# Mutating a minibinder against a peptidase C39-like protein

The target was a Peptidase C39-like domain-containing protein from Synechococcales.

Target sequence: MAWQSQNTNTNANASGSGSGSGSGNANSSGQRECFSCSCAMLARHWGRVPDVEAYNLIRSRHGDTTRARAQLAALRSLGLRASFTTRGCRRDLEEEIAAGQPVAVGWLHHGPLHAPRGGGHWSVVIGFNGSDVIHHDPNGEADLLHGGSTANSDGAGRHYSWDHWLPRWEVEGPGSGWMLSCSG

Starting binder: RRLRIFSGSDDDGDEFLIFMVDGDIYEVDRSDVRNEEEVRRYFRRNFGSVDEDFLREFLRFLRR

All structures and binding outcomes here are computed predictions, untested by experiment.

Mutant 1. Asp24Tyr, Tyr26Leu, Arg41His and Tyr42Phe were predicted to impair binding relative to the starting design, which remained the current lead. They removed charges and moved or altered aromatic rings in the binder's third strand and first helix. Neither design could be placed reliably on the target, so contacts offered no explanation.

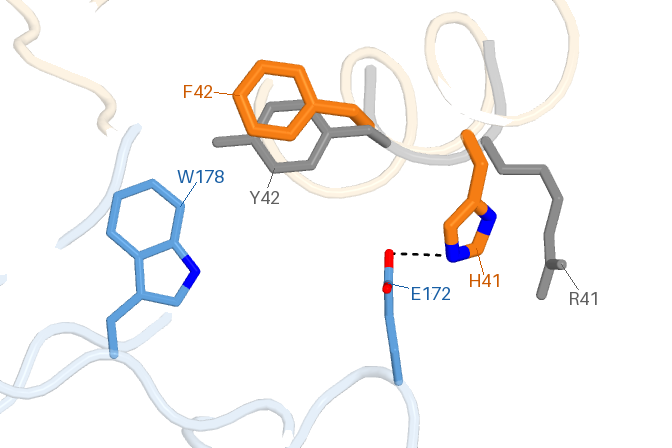
Arg41His and Tyr42Phe near target Glu172 and Trp178, with the lead overlaid on the mutant's pose, old side chains gray, new ones orange and target residues blue. Dashes in these pictures mark polar contacts in a single prediction; the text counts only contacts that most of the models share.

Mutant 2. With Glu27Tyr, Asp29Thr, Arg41Leu and Arg44Phe, predicted binding was weaker. Replacing charged side chains on the same strand and helix with neutral ones produced no dependable interface.

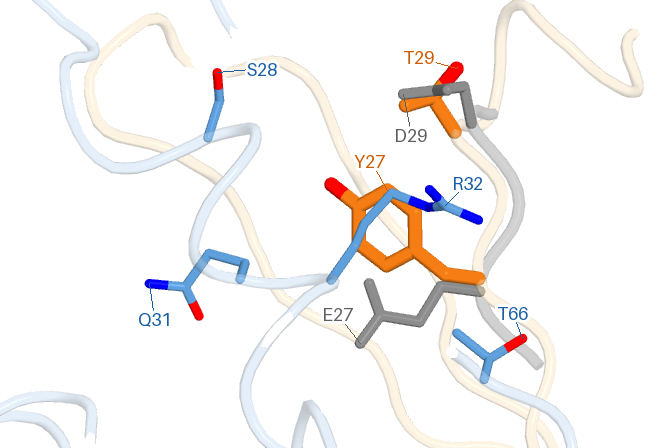
Glu27Tyr and Asp29Thr with target Ser28, Gln31, Arg32 and Thr66, the lead overlaid on the mutant's pose.

Mutant 3. Arg45Tyr and Gly48Tyr were predicted to diminish binding. Extra aromatic rings in the first helix and the following loop left the binder's position uncertain.

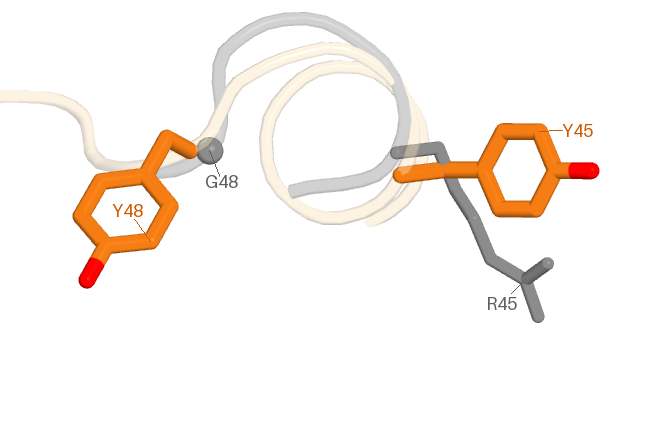
Arg45Tyr and Gly48Tyr, the lead overlaid on the mutant's pose.

Mutant 4. Phe16Tyr, Glu27Leu, Arg45Ile and Phe47Leu reduced predicted binding. The second strand gained a hydroxyl, and the third strand and first helix gained aliphatic groups, but no clear binding mode emerged.

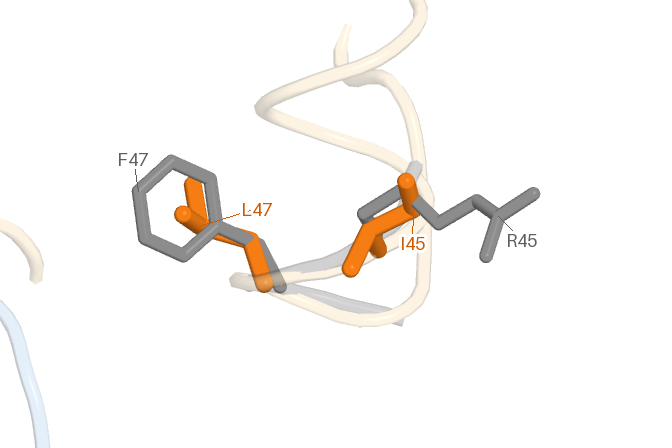
Arg45Ile and Phe47Leu, the lead overlaid on the mutant's pose.

Mutant 5. Phe47Asn alone weakened predicted binding. Trading a hydrophobic ring for a small amide may have disturbed the first helix's packing, though there were no trustworthy contacts to compare.

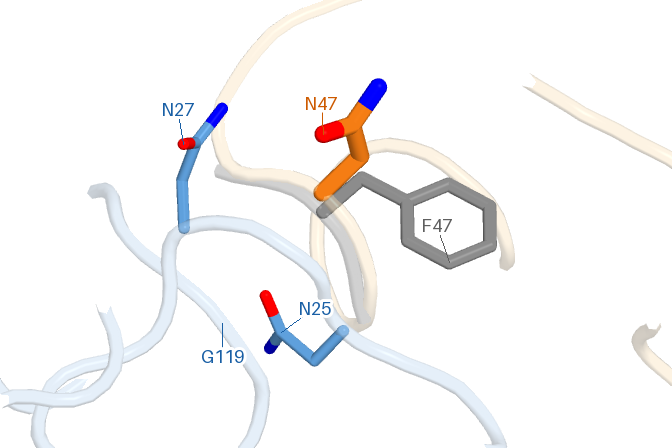
Phe47Asn with target Asn25, Asn27 and Gly119.

Mutant 6. Phe16His, Asp32His, Arg41Thr and Arg45Met were predicted to impair binding. These strand, loop and helix mutations again left the placement unresolved, and the starting design stayed the current lead.

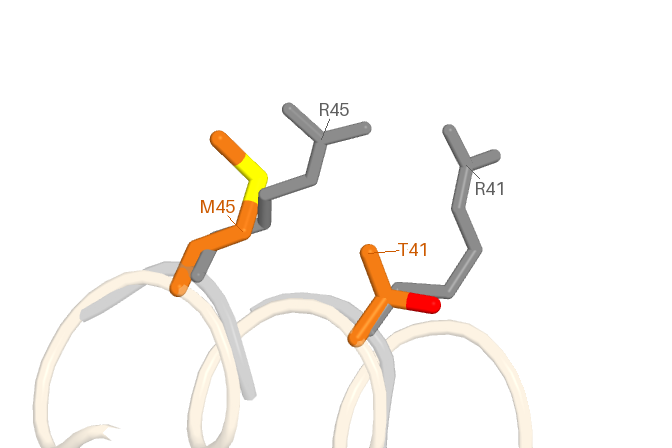
Arg45Met and Arg41Thr, the lead overlaid on the mutant's pose.

Mutant 7. Asp14Asn and Ile25Lys were predicted to boost binding greatly, and this mutant became the current lead. A well-defined complex appeared where there had been none. In the second strand, binder Asn14 rested against target Arg69. In the third, Lys25 made a backbone hydrogen bond to target Arg32 and lay against target Asp64, forming a salt bridge that isoleucine could not offer. That charge pairing may have helped settle the binder, but neither mutation was tested alone.

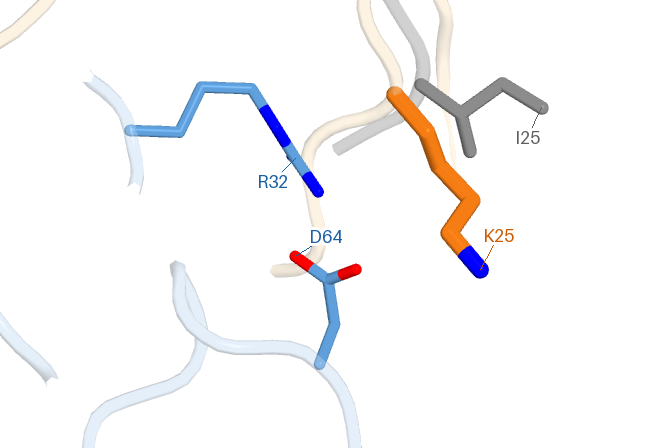
Ile25Lys with target Arg32 and Asp64.

Mutant 8. Tyr26Pro and Ser31Leu made predicted binding far weaker than the current lead's. Binder Tyr26 had leaned on target Thr66, and the loop residue Ser31 had hydrogen-bonded to target Arg69. The mutant had no reliable placement. Proline tends to disrupt strands and leucine's side chain cannot hydrogen-bond, so either could have been responsible.

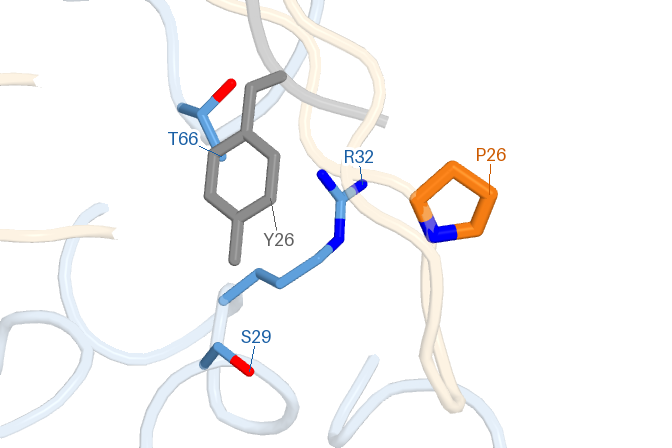
Tyr26Pro overlaid on the lead's pose, with target Ser29, Arg32 and Thr66.

Mutant 9. Phe16Val, Glu27Ile, Arg41Tyr and Gly48Tyr sharply reduced predicted binding. Binder Phe16 and Glu27 had both pressed against target Arg67. Binder Arg41 had formed a salt bridge with target Glu172 and hydrogen bonds to Thr86 and Ser176, while Gly48 had bonded backbone to backbone with target Gly118. The defined complex disappeared, perhaps because several anchors were disturbed at once.

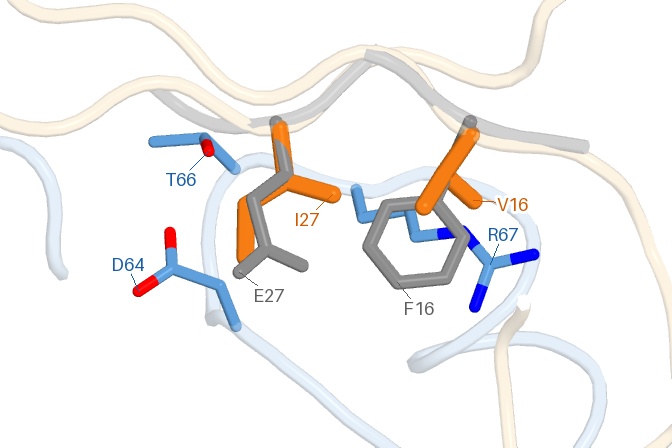
Glu27Ile and Phe16Val overlaid on the lead's pose, with target Asp64, Thr66 and Arg67.

Mutant 10. Phe47Tyr was predicted to diminish binding severely. The phenylalanine had only grazed target Gly118 and Gly119, so its contacts did not explain why an added hydroxyl left the binder without a clear position. Since asparagine had also fared worse here in the starting design, the site may tolerate polar groups poorly.

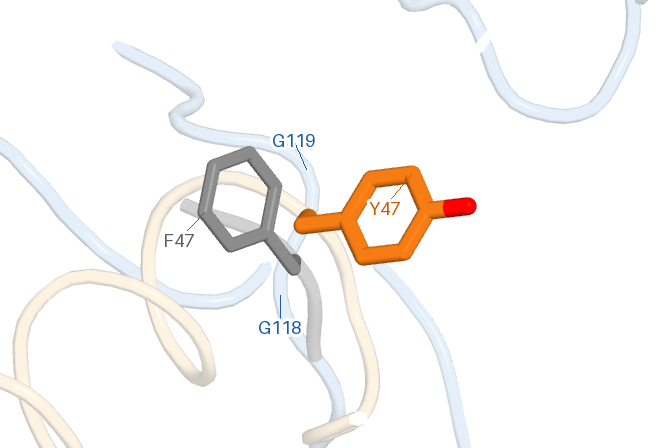
Phe47Tyr with target Gly118 and Gly119.

Mutant 11. After Lys25Gly and Glu27Tyr, predicted binding was much weaker, and the placement became uncertain. Tyrosine removed a negative charge that had sat close to target Asp64, but glycine removed the lysine paired with that same aspartate. Glycine may also have loosened a strand whose backbone had bonded to target Arg32 and Thr66.

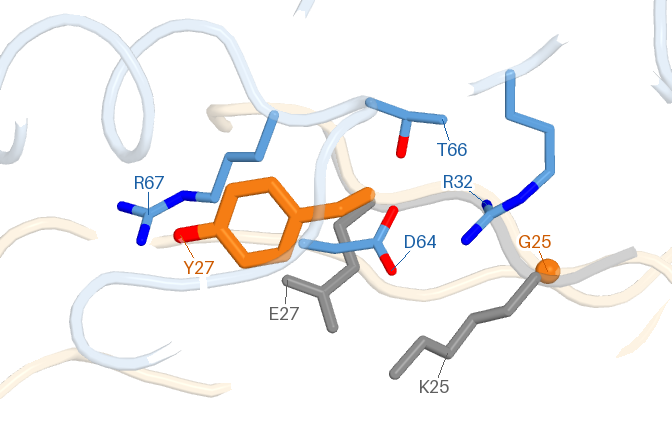
Glu27Tyr and Lys25Gly overlaid on the lead's pose, with target Arg32, Asp64, Thr66 and Arg67.

Mutant 12. Asp32Asn, in a binder loop, was predicted to impair binding greatly. The aspartate had merely brushed target Ala68, yet its neutral counterpart gave no dependable complex. So faint a contact did not account for the loss.

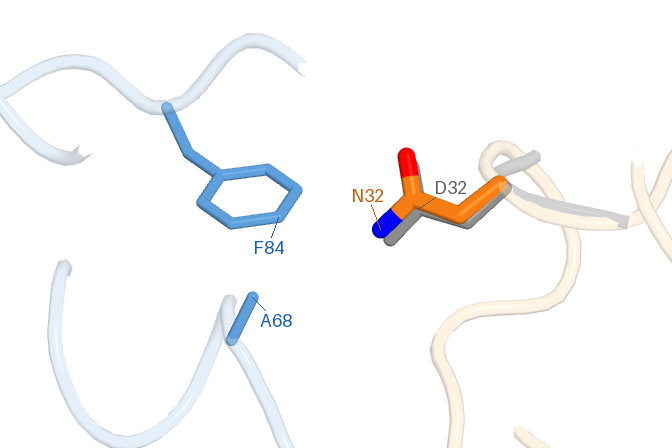
Asp32Asn overlaid on the lead's pose, with target Ala68 and Phe84.

Mutant 13. Asp32Leu improved predicted binding and was carried into the current lead. In place of the glancing contact with target Ala68, leucine settled against target Phe84. Asparagine had removed the charge too, so the benefit probably came from matching a hydrophobic side chain to an aromatic ring. Elsewhere, binder Arg44 took over from Gly48 in bonding to the backbone of target Gly118, Arg45 reached target Leu108, and Glu27 no longer held its charge close to target Asp64.

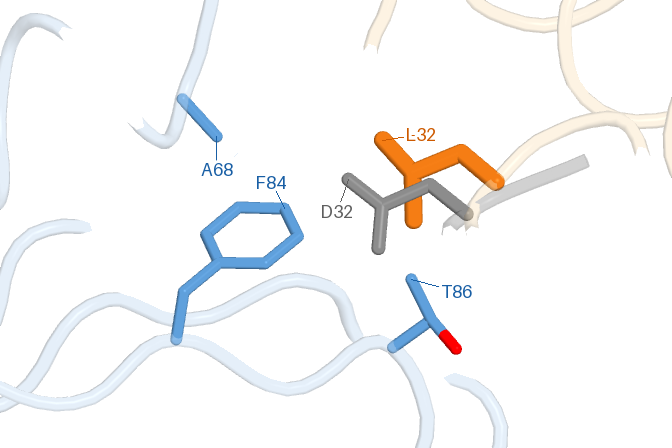
Asp32Leu with target Ala68, Phe84 and Thr86.

Mutant 14. With Gly8Ala, Ser31Glu, Glu38Asp and Ser49Asp, predicted binding was stronger, and all four joined the current lead. Binder Ser31 had by then only skimmed target Arg69, whereas the longer, negative glutamate formed a salt bridge with it. Asp49 gained a light touch on target Arg117, while binder positions 8 and 38 had no lasting target contact before or after. Binder Asp24 also gained a salt bridge to target Arg32, and Arg45 lost contact with target Val171. Glu31 was a plausible contributor, but its effect was not isolated.

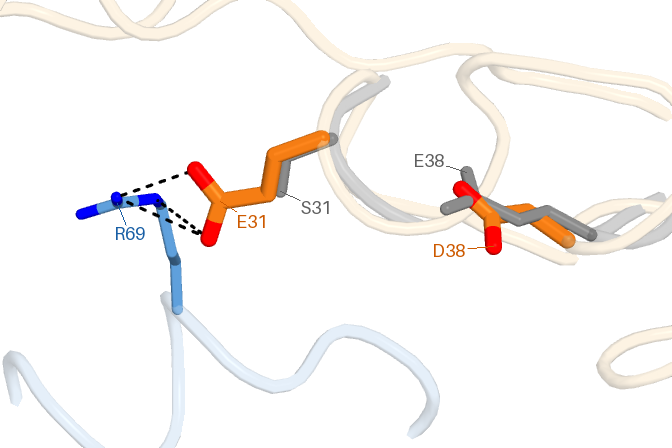
Ser31Glu and Glu38Asp with target Arg69.

Mutant 15. Asp24Pro and Arg44Lys were predicted to diminish binding substantially. Proline still touched target Arg32 but could not keep the salt bridge. Lys44 stayed against target Leu108 and, like binder Arg45, picked up Val171, yet it lost arginine's salt bridge to target Glu172 and backbone bond to Gly118. The added packing apparently did not compensate, although the two mutations' effects could not be separated.

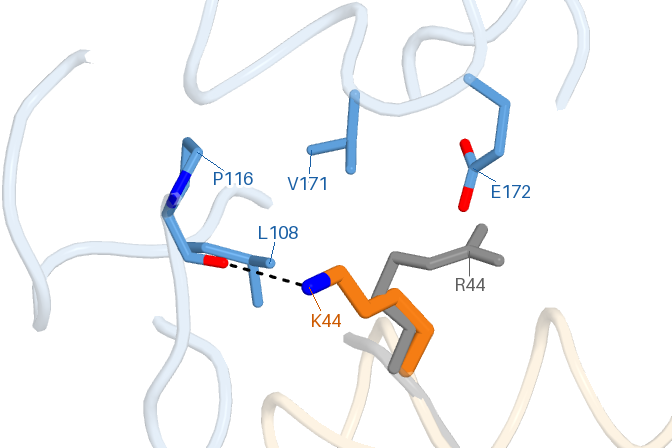
Arg44Lys with target Leu108, Pro116, Val171 and Glu172.

Mutant 16. Leu62Val left predicted binding essentially unchanged and was not kept. Neither side chain at this second-helix position made steady contact with the target. Binder Arg45 regained target Val171 while Asp24 lost its salt bridge to target Arg32, suggesting that this bridge alone was not decisive.

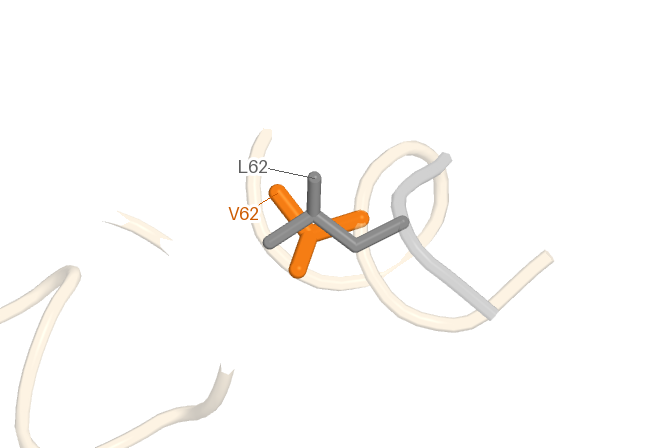
Leu62Val in close-up.

The best design overall was mutant 14, with far stronger predicted binding than the start and a confidently modelled interface. It carried Gly8Ala, Asp14Asn, Ile25Lys, Ser31Glu, Asp32Leu, Glu38Asp and Ser49Asp.

Final binder: RRLRIFSASDDDGNEFLIFMVDGDKYEVDRELVRNEEDVRRYFRRNFGDVDEDFLREFLRFLRR

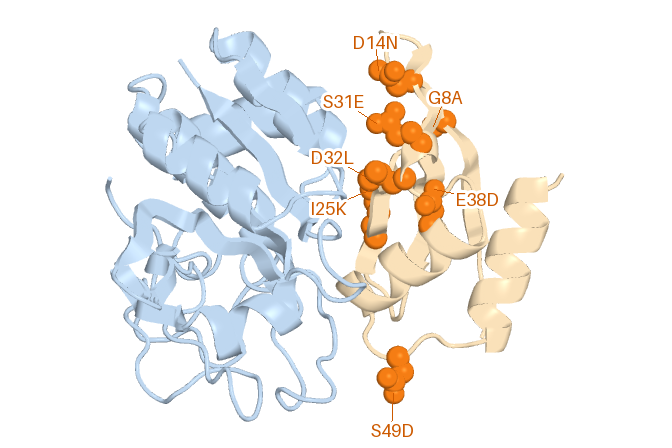
The final complex, with the target pale blue, the binder pale orange and side chains that differ from the start as orange spheres.

Along the binder's strands and the adjoining loop, the predictions favored acidic side chains facing the target's arginines: Asp10 and Asp29 against Arg67, Glu31 against Arg69, and Asp24 against Arg32. More negative charge was not always preferred, since the interface first took shape with neutral Asn14 by target Arg69 and positive Lys25 by target Asp64. The backbone at binder positions 25 and 27 supplied hydrogen bonds, while aromatic Phe16 and Tyr26 lay against target Arg67 and Thr66. Hydrophobic Leu32, facing target Phe84, was the only gain traced to a single mutation.

In the first helix, the favored design kept arginines at 41, 44 and 45, all pairing with target Glu172 and hydrogen-bonding to the target's backbone, along with Tyr42 against target Trp178. The predictions disfavored polar replacements for binder Phe47 and asparagine at binder position 32. On the less direct evidence of combined mutations, they also argued against putting proline or glycine in the third strand, or replacing those helix arginines, even with lysine.